# Minibinder interface with an Amycolatopsis secreted protein

The target was a secreted protein from Amycolatopsis, possibly a single domain of it.

Target sequence: MLASLLLTLPAPLTTEKAAEAPCDGVTVAVALPGELVVRCATGATDARQALDRTGLAVHAGRGEGPYGDSGYVCRINETPSPADDDCTGHQDGAPYWKVWRVGLDPVAWRTSQTGDGPAGVPVCPGSLVGFSFGAEMPVGPADVMAPGWLPPTC

Starting binder sequence: MSRRAQIEKAVDHLNKYVRMEYGEDGPKNLTEREIEGYIKLAREFLKKKFGLDASPEEVDRVRREKLQ

The predicted pose of the binder on its target:
């Protein structure tokens, strides 16, 4: 009995960074269960393209998404599981992959504005975007941005 | 380029960013906290792009003048 309890301790959050060099593209932070993945995506012009270029397994939803969009980000890797969401349309009130932007305060993420799913969020080299599932980002933008980050203009 | 012109370039850059992220009326509708962040980012821009150590007051004065 005692050994079973010790085996259930939650793992700490880890941050996986892909590069030691500065990102010459979009910095994409994805909050997976127990892990914050930070990748550099080159050649993207919106946050959906940036996410698609992270190397994570991005699964499009069929039917209407939480932003009214088609082909919405339904699952990243195994979150949510197919048992929890079969990606055949978003149900009101269900958790979904939220997209986050940086504003004027680099310690706080901003959610997208009205009508802005990931494909509606413009990006360019130097942009920073976050993705979280039904929750706030686990760290602020300052914790994932390169030293000396300056706001880009697209 | 003069000190004033360098500060104006930083403010122009920040206003373009703010219009992109907050909408066309963004620069005139910032909260006090957002103005603090704006000034910090503009001062970092000036230091990195021009090696200029501008005070928060200098940046805020140009920001306010550009709203008129």
């Amino acid at each position: 009995m005692l050994a079973s309890l010790l085996l259930t301790l939650p793992a700490p959050l880890t941050t996986e960074k892909a590069a030691e060099a500065p990102c010459d593209g979009v910095t994409v932070a994805v909050a997976l269960p127990g892990e914050l993945v930070v990748r550099c995506a080159t050649g993207a012009t919106d946050a959906r393209q940036a996410l698609d270029r992270t190397g994570l397994a991005v699964h499009a939803g069929r039917g209407e998404g939480p932003y009214g969009d088609s082909g919405y980000v339904c699952r990243i890797n195994e979150t949510p599981s197919p048992a929890d969401d079969d990606c055949t349309g978003h149900q009101d009130g269900a958790p979904y992959w939220k997209v986050w932007r940086v504003g004027l305060d680099p310690v706080a993420w901003r959610t997208s504005q009205t009508g802005d799913g990931p494909a509606g969020v413009p990006v360019c080299p130097g942009s920073l975007v976050g993705f979280s599932f039904g929750a706030e980002m686990p760290v602020g933008p300052a914790d994932v941005m390169a030293p000396g980050w300056l706001p880009p203009t697209c | 380029m003069s000190r004033r012109a360098q500060i104006e370039k930083a403010v122009d850059h920040l206003n373009k960013y703010v219009r992109m992220e907050y909408g066309e009326d963004g620069p005139k509708n910032l909260t006090e906290r957002e103005i603090e962040g704006y000034i910090k980012l503009a001062r970092e821009f000036l230091k990195k792009k021009f090696g200029l150590d501008a005070s928060p007051e200098e940046v805020d004065r140009v920001r306010r003048e550009k709203l008129q």

All structures and outcomes were computed rather than measured, with each effect judged by comparing predicted interfaces.

## Helix 1, the connecting loop and their neighbors

The first mutant put phenylalanine in place of the binder's Glu21 and serine in place of Leu30, and it ranked far lower than the starting design. Glu21, on helix 1, had formed a salt bridge with target Arg101 and a backbone hydrogen bond to target Arg110, while Leu30, in the loop, had rested against target Leu104. No reliable pose emerged, so the lost charge pair and hydrophobic contact were only plausible causes.

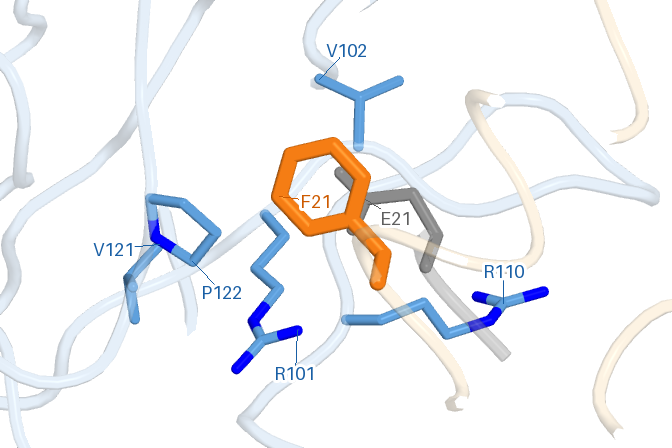
Phenylalanine (orange) in place of binder Glu21 (gray), with target residues including Arg101 and Arg110 in blue. In every panel, a dashed line is a polar contact in that particular model; some don't hold up in repeat predictions, and the text doesn't count them.

Glutamine in place of Met20, arginine in place of Glu34 and valine in place of Leu41 were together strongly disfavored by the calculation. Met20 had touched target Cys154. On helix 2, Glu34 and Leu41 had met target Leu104, with Leu41 also reaching target Pro151. The shorter valine may have left a gap, but the binder could not be placed with confidence.

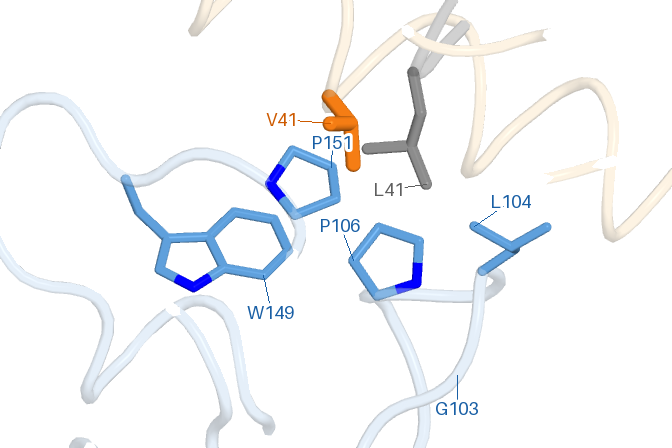
Valine in place of binder Leu41, with target Leu104, Pro106, Trp149 and Pro151.

With glutamine in place of Met20 and lysine in place of Leu30, the ranking hardly moved, and the starting design was kept. Gln20 hydrogen-bonded to the target backbone at Pro152 and Cys154, and Lys30 still lay against target Leu104. This tolerance suggested that Gln20 had not been the main liability in the previous mutant.

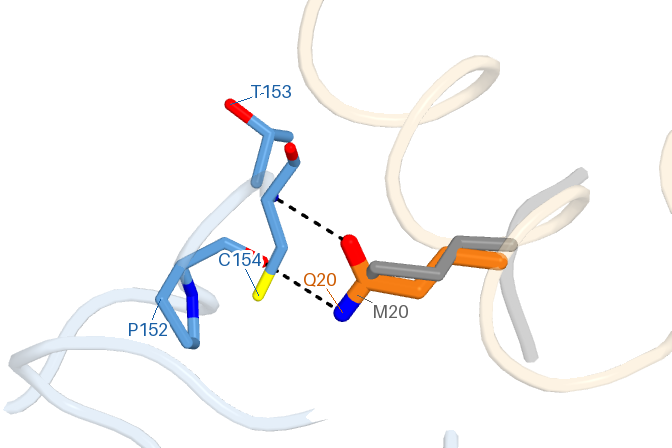
Glutamine in place of binder Met20, with target Pro152, Thr153 and Cys154.

Phenylalanine in place of Tyr17, glutamate in place of Lys28 and phenylalanine in place of Tyr38 were predicted to boost binding, giving a new best design so far. Phe17 gave up hydrogen bonds to the backbone of target Val102 and Gly103 but stayed against target Gly103, Leu104, Pro151 and Pro152. Phe38 still met target Leu104, and loop position 28 had no lasting contact before or after. Binder Glu21 gained a salt bridge with target Arg110, though no single change could be credited.

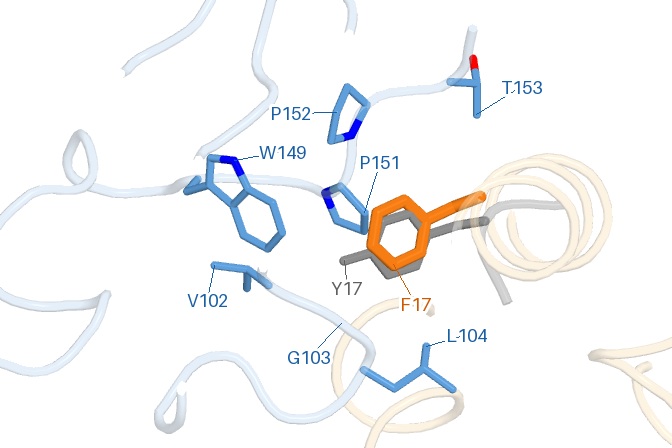
Phenylalanine in place of binder Tyr17, with target Val102, Gly103, Leu104 and Pro151.

## Helix 2 and the target loops

A mutant with leucine in place of Arg33 and glutamine in place of Lys48 ranked higher, and both substitutions were carried forward. Leu33 gave up a salt bridge with target Asp105, as did binder Glu21 with target Arg110. Gln48 kept the hydrogen bond to the backbone of target Gly148 and the contact with target Leu150, and now also nestled against that glycine. Binder Glu44 came to rest on target Leu150 too, so closer packing may have outweighed the lost charge pairs.

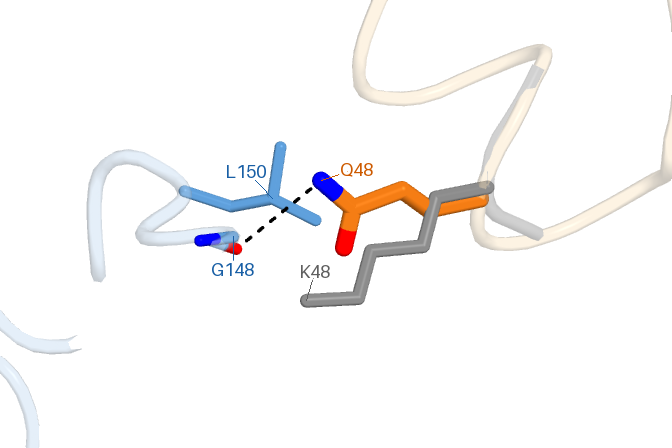
Glutamine in place of binder Lys48, with target Gly148 and Leu150.

Leucine in place of Gly37 and tryptophan in place of Leu41 were favored by the calculation and joined the best design so far. Gly37 had only grazed target Leu104, whereas Leu37 lay against both it and target Asp105. Trp41 kept the contacts with target Leu104 and Pro151, extended to target Pro106, Trp149 and Leu150, and hydrogen-bonded to the Leu104 backbone. Elsewhere, binder Leu14 reached target Pro151 and Glu21 regained its bridge to target Arg110. The larger side chains probably filled unused space, with the broad indole spanning both target loops.

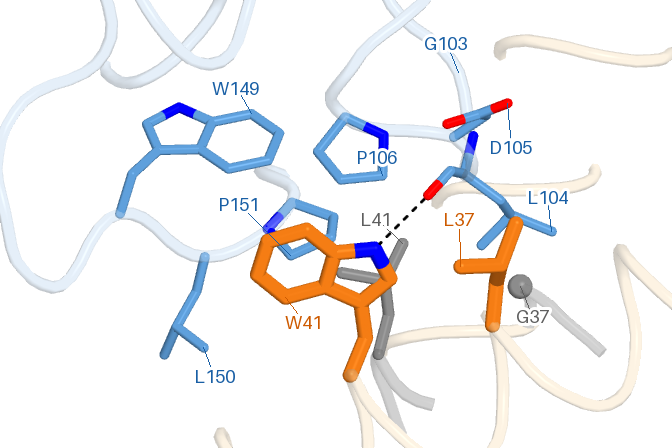
Tryptophan in place of binder Leu41 and leucine in place of Gly37, with target Leu104, Asp105, Pro106 and Trp149.

## Around binder positions 17 and 21

Leucine in place of Phe17, aspartate in place of Glu21 and leucine in place of Glu44 were predicted to diminish binding sharply. The original residues had engaged, respectively, the target's Gly103 and Pro151 region, its Arg101 and Arg110, and its Leu150. Aspartate keeps the charge with less reach, and leucine lacks the flat ring, but without a trustworthy pose the cause stayed unresolved.

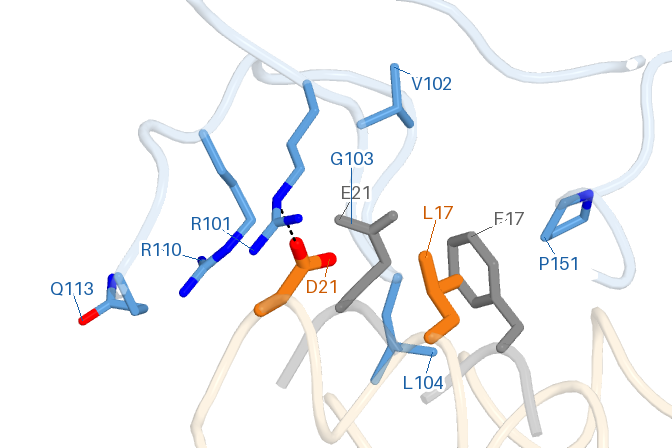
Leucine in place of binder Phe17 and aspartate in place of Glu21, with target Arg101, Leu104, Arg110 and Pro151.

Valine in place of Phe17, paired with phenylalanine in place of Tyr22, ranked lower than the best design so far. Val17 reached only target Pro151. Phe22 lost tyrosine's hydrogen bond to the backbone of target Leu104 and merely brushed that residue and target Arg110. Both substitutions appeared to loosen the fit against the same loop.

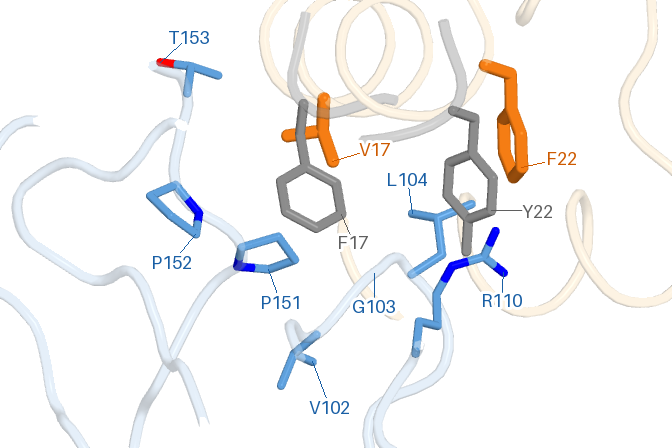
Valine in place of binder Phe17 and phenylalanine in place of Tyr22, with target Gly103, Leu104, Arg110 and Pro151.

The mutant carrying serine in place of Phe17 and phenylalanine in place of both Leu30 and Leu37 was disfavored. Ser17 touched target Pro151 and hydrogen-bonded to the backbone of target Pro152, but no longer met target Gly103 or Leu104. Phe30 and Phe37 kept the leucines' contacts, with Phe37 adding target Pro106, while binder Glu34 and Phe38 came away from target Leu104. The new contacts apparently did not repay the thinner coverage of that residue.

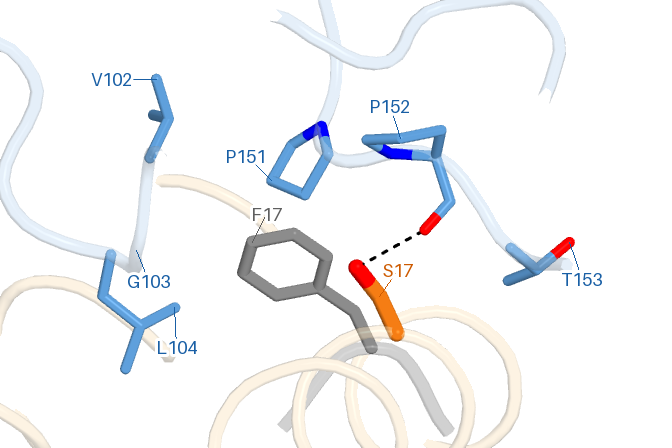
Serine in place of binder Phe17, with target Gly103, Leu104, Pro151 and Pro152.

With lysine in place of Glu21 and proline in place of Gln48, the design ranked far lower. Lys21 lost the salt bridges to target Arg101 and Arg110 and hydrogen-bonded to the backbone of target Cys154 instead. Pro48 made no stable contact, and binder Glu44 and Phe45 left target Leu150. Charge repulsion and a proline-distorted helix were both likely contributors.

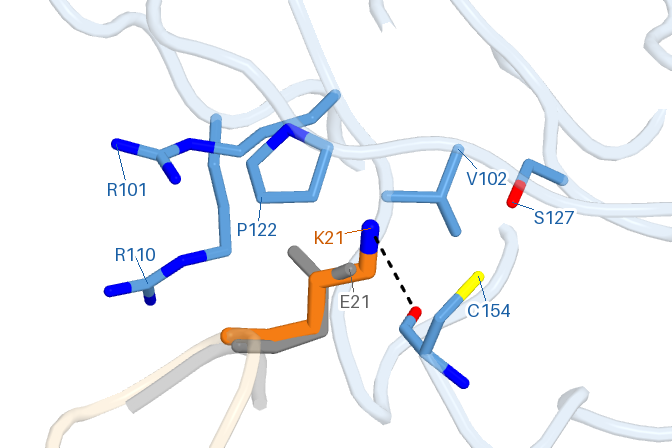
Lysine in place of binder Glu21, with target Arg101, Arg110 and Cys154.

Isoleucine in place of Phe17 and methionine in place of Phe38 greatly diminished predicted binding. Ile17 sat against target Pro151, Pro152 and Thr153 but lost target Gly103 and Leu104, and Met38 did not hold onto Leu104 either. Removing both rings probably left that target leucine poorly enclosed.

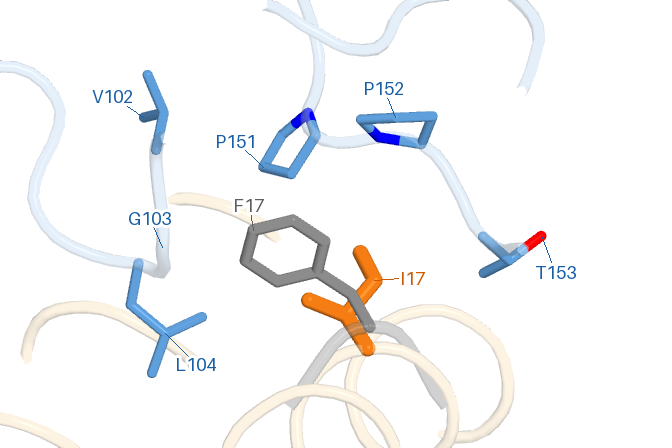
Isoleucine in place of binder Phe17, with target Leu104, Pro151, Pro152 and Thr153.

Leucine in place of Phe17, this time with glycine in place of Phe45, ranked lower. Leu17 retained only target Pro151, and Gly45 scarcely reached target Leu150, where the ring had rested. Lost packing at either site could have explained the drop, as could glycine's tendency to destabilize helices.

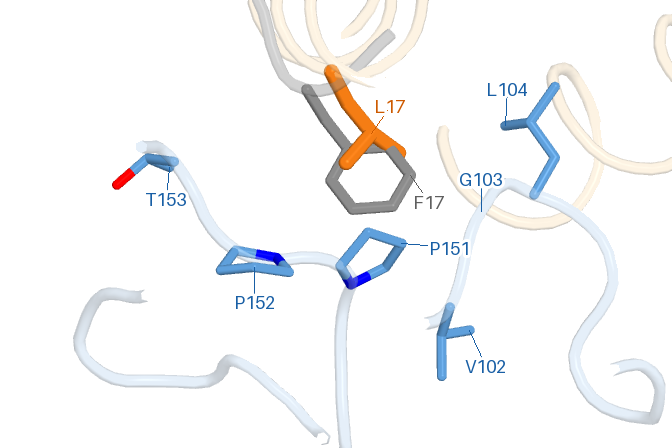
Leucine in place of binder Phe17, with target Gly103, Leu104 and Pro151.

Isoleucine in place of Lys16 and tyrosine in place of Phe17 left predicted binding about the same and were not adopted. Ile16 touched target Thr153, as lysine had. Tyr17 kept the ring contacts and restored hydrogen bonds to the backbone of target Val102 and Gly103, perhaps offset by the loss of the salt bridge between binder Glu21 and target Arg110.

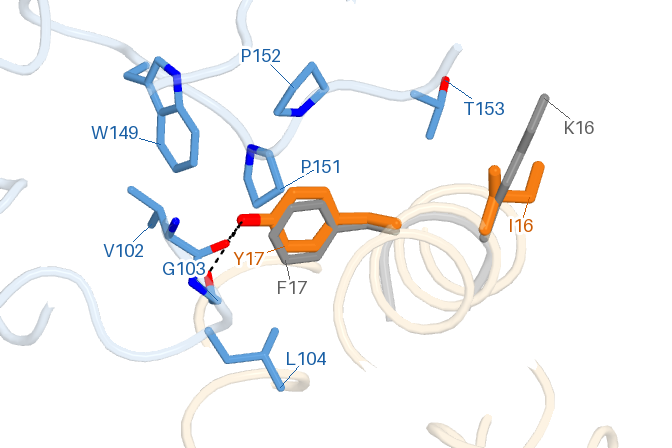
Tyrosine in place of binder Phe17 and isoleucine in place of Lys16, with target Val102, Gly103 and Thr153.

Tyrosine in place of Phe17 with alanine in place of Gln48 ranked about level with the best design so far, which stayed unchanged. Tyr17 made the same backbone bonds, and the bridge to target Arg110 again disappeared. Ala48 lost the hydrogen bond to target Gly148, and binder Glu44 and Phe45 lost target Leu150, suggesting that this edge of the interface had some slack.

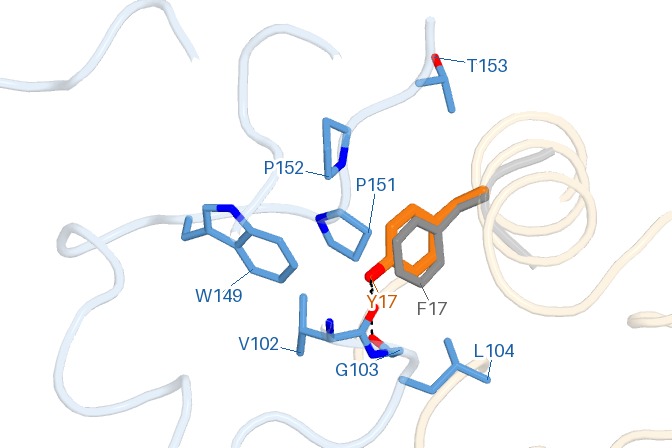
Tyrosine in place of binder Phe17, with target Val102, Gly103, Leu104 and Pro151.

## The helix 2 face and the target arginines

Glutamine in place of Glu44, tyrosine in place of Phe45 and methionine in place of Gln48 were neither favored nor disfavored, and were not kept. All still contacted target Leu150, and Met48 lay against target Gly148 without the hydrogen bond. This patch seemed to accept varied side chains.

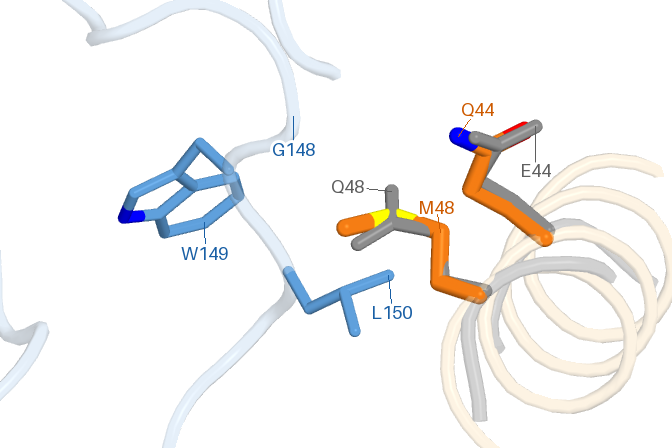
Methionine in place of binder Gln48 and glutamine in place of Glu44, with target Gly148, Trp149 and Leu150.

A mutant with tyrosine in place of Leu37 and leucine in place of Phe38 ranked about the same and did not displace the best design so far. Tyr37 added contact with target Pro106 and a hydrogen bond to target Asp105, while Leu38 still met target Leu104. Those gains may have been cancelled as binder Trp41 lost target Leu150 and Glu21 lost its bridge to target Arg110.

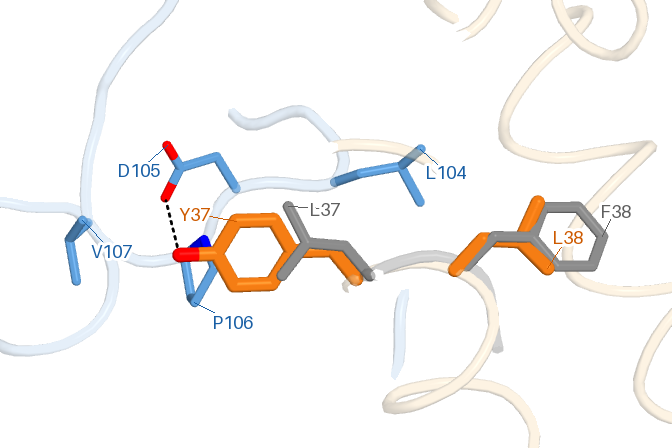
Tyrosine in place of binder Leu37 and leucine in place of Phe38, with target Leu104, Asp105 and Pro106.

Tryptophan in place of Glu21 and lysine in place of Leu37 were predicted to diminish binding. Trp21 lay against target Arg101, Val121 and Pro122 and made a backbone hydrogen bond to that arginine, but could form no salt bridges. Lys37 kept contact with target Leu104 and Asp105, which made the missing carboxylate the likelier cause.

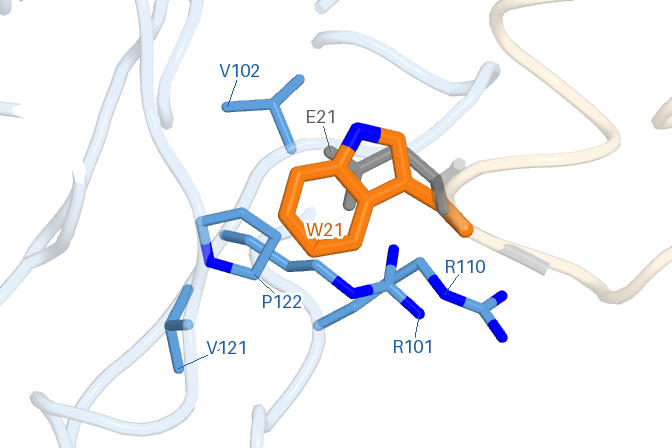
Tryptophan in place of binder Glu21, with target Arg101, Arg110, Val121 and Pro122.

## The whole interface

The best design overall came from the sixth mutant and ranked far higher than the start, with a confidently predicted interface. Its accumulated substitutions gave it Phe17, Glu28, Leu33, Leu37, Phe38, Trp41 and Gln48.

Final binder sequence: MSRRAQIEKAVDHLNKFVRMEYGEDGPENLTELEIELFIKWAREFLKQKFGLDASPEEVDRVRREKLQ

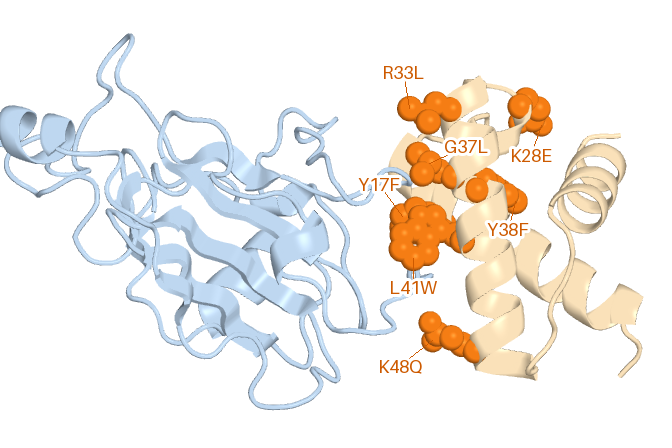
The final complex, with the target in pale blue, the binder in pale orange and side chains that differ from the start as orange spheres.

The predictions favored a binder that enclosed target Leu104 and bridged to the loop carrying target Pro151, although every mutant combined substitutions and individual roles remained inferences. On helix 1, they favored an aromatic ring at position 17, either phenylalanine or tyrosine, along with glutamate at 21 facing the target arginines and probably tyrosine at 22. On helix 2, they favored tryptophan at 41 together with a bulky residue such as leucine or tyrosine at 37, and phenylalanine or leucine at 38. Binder positions 44, 45 and 48, near target Leu150, were more permissive.

The choices to avoid, as far as the calculation showed, were aliphatic or small residues at 17 and replacements for Glu21, since every mutant with either ranked lower. Glycine at 45 and proline at 48, both poor helix formers, also appeared only in disfavored mutants.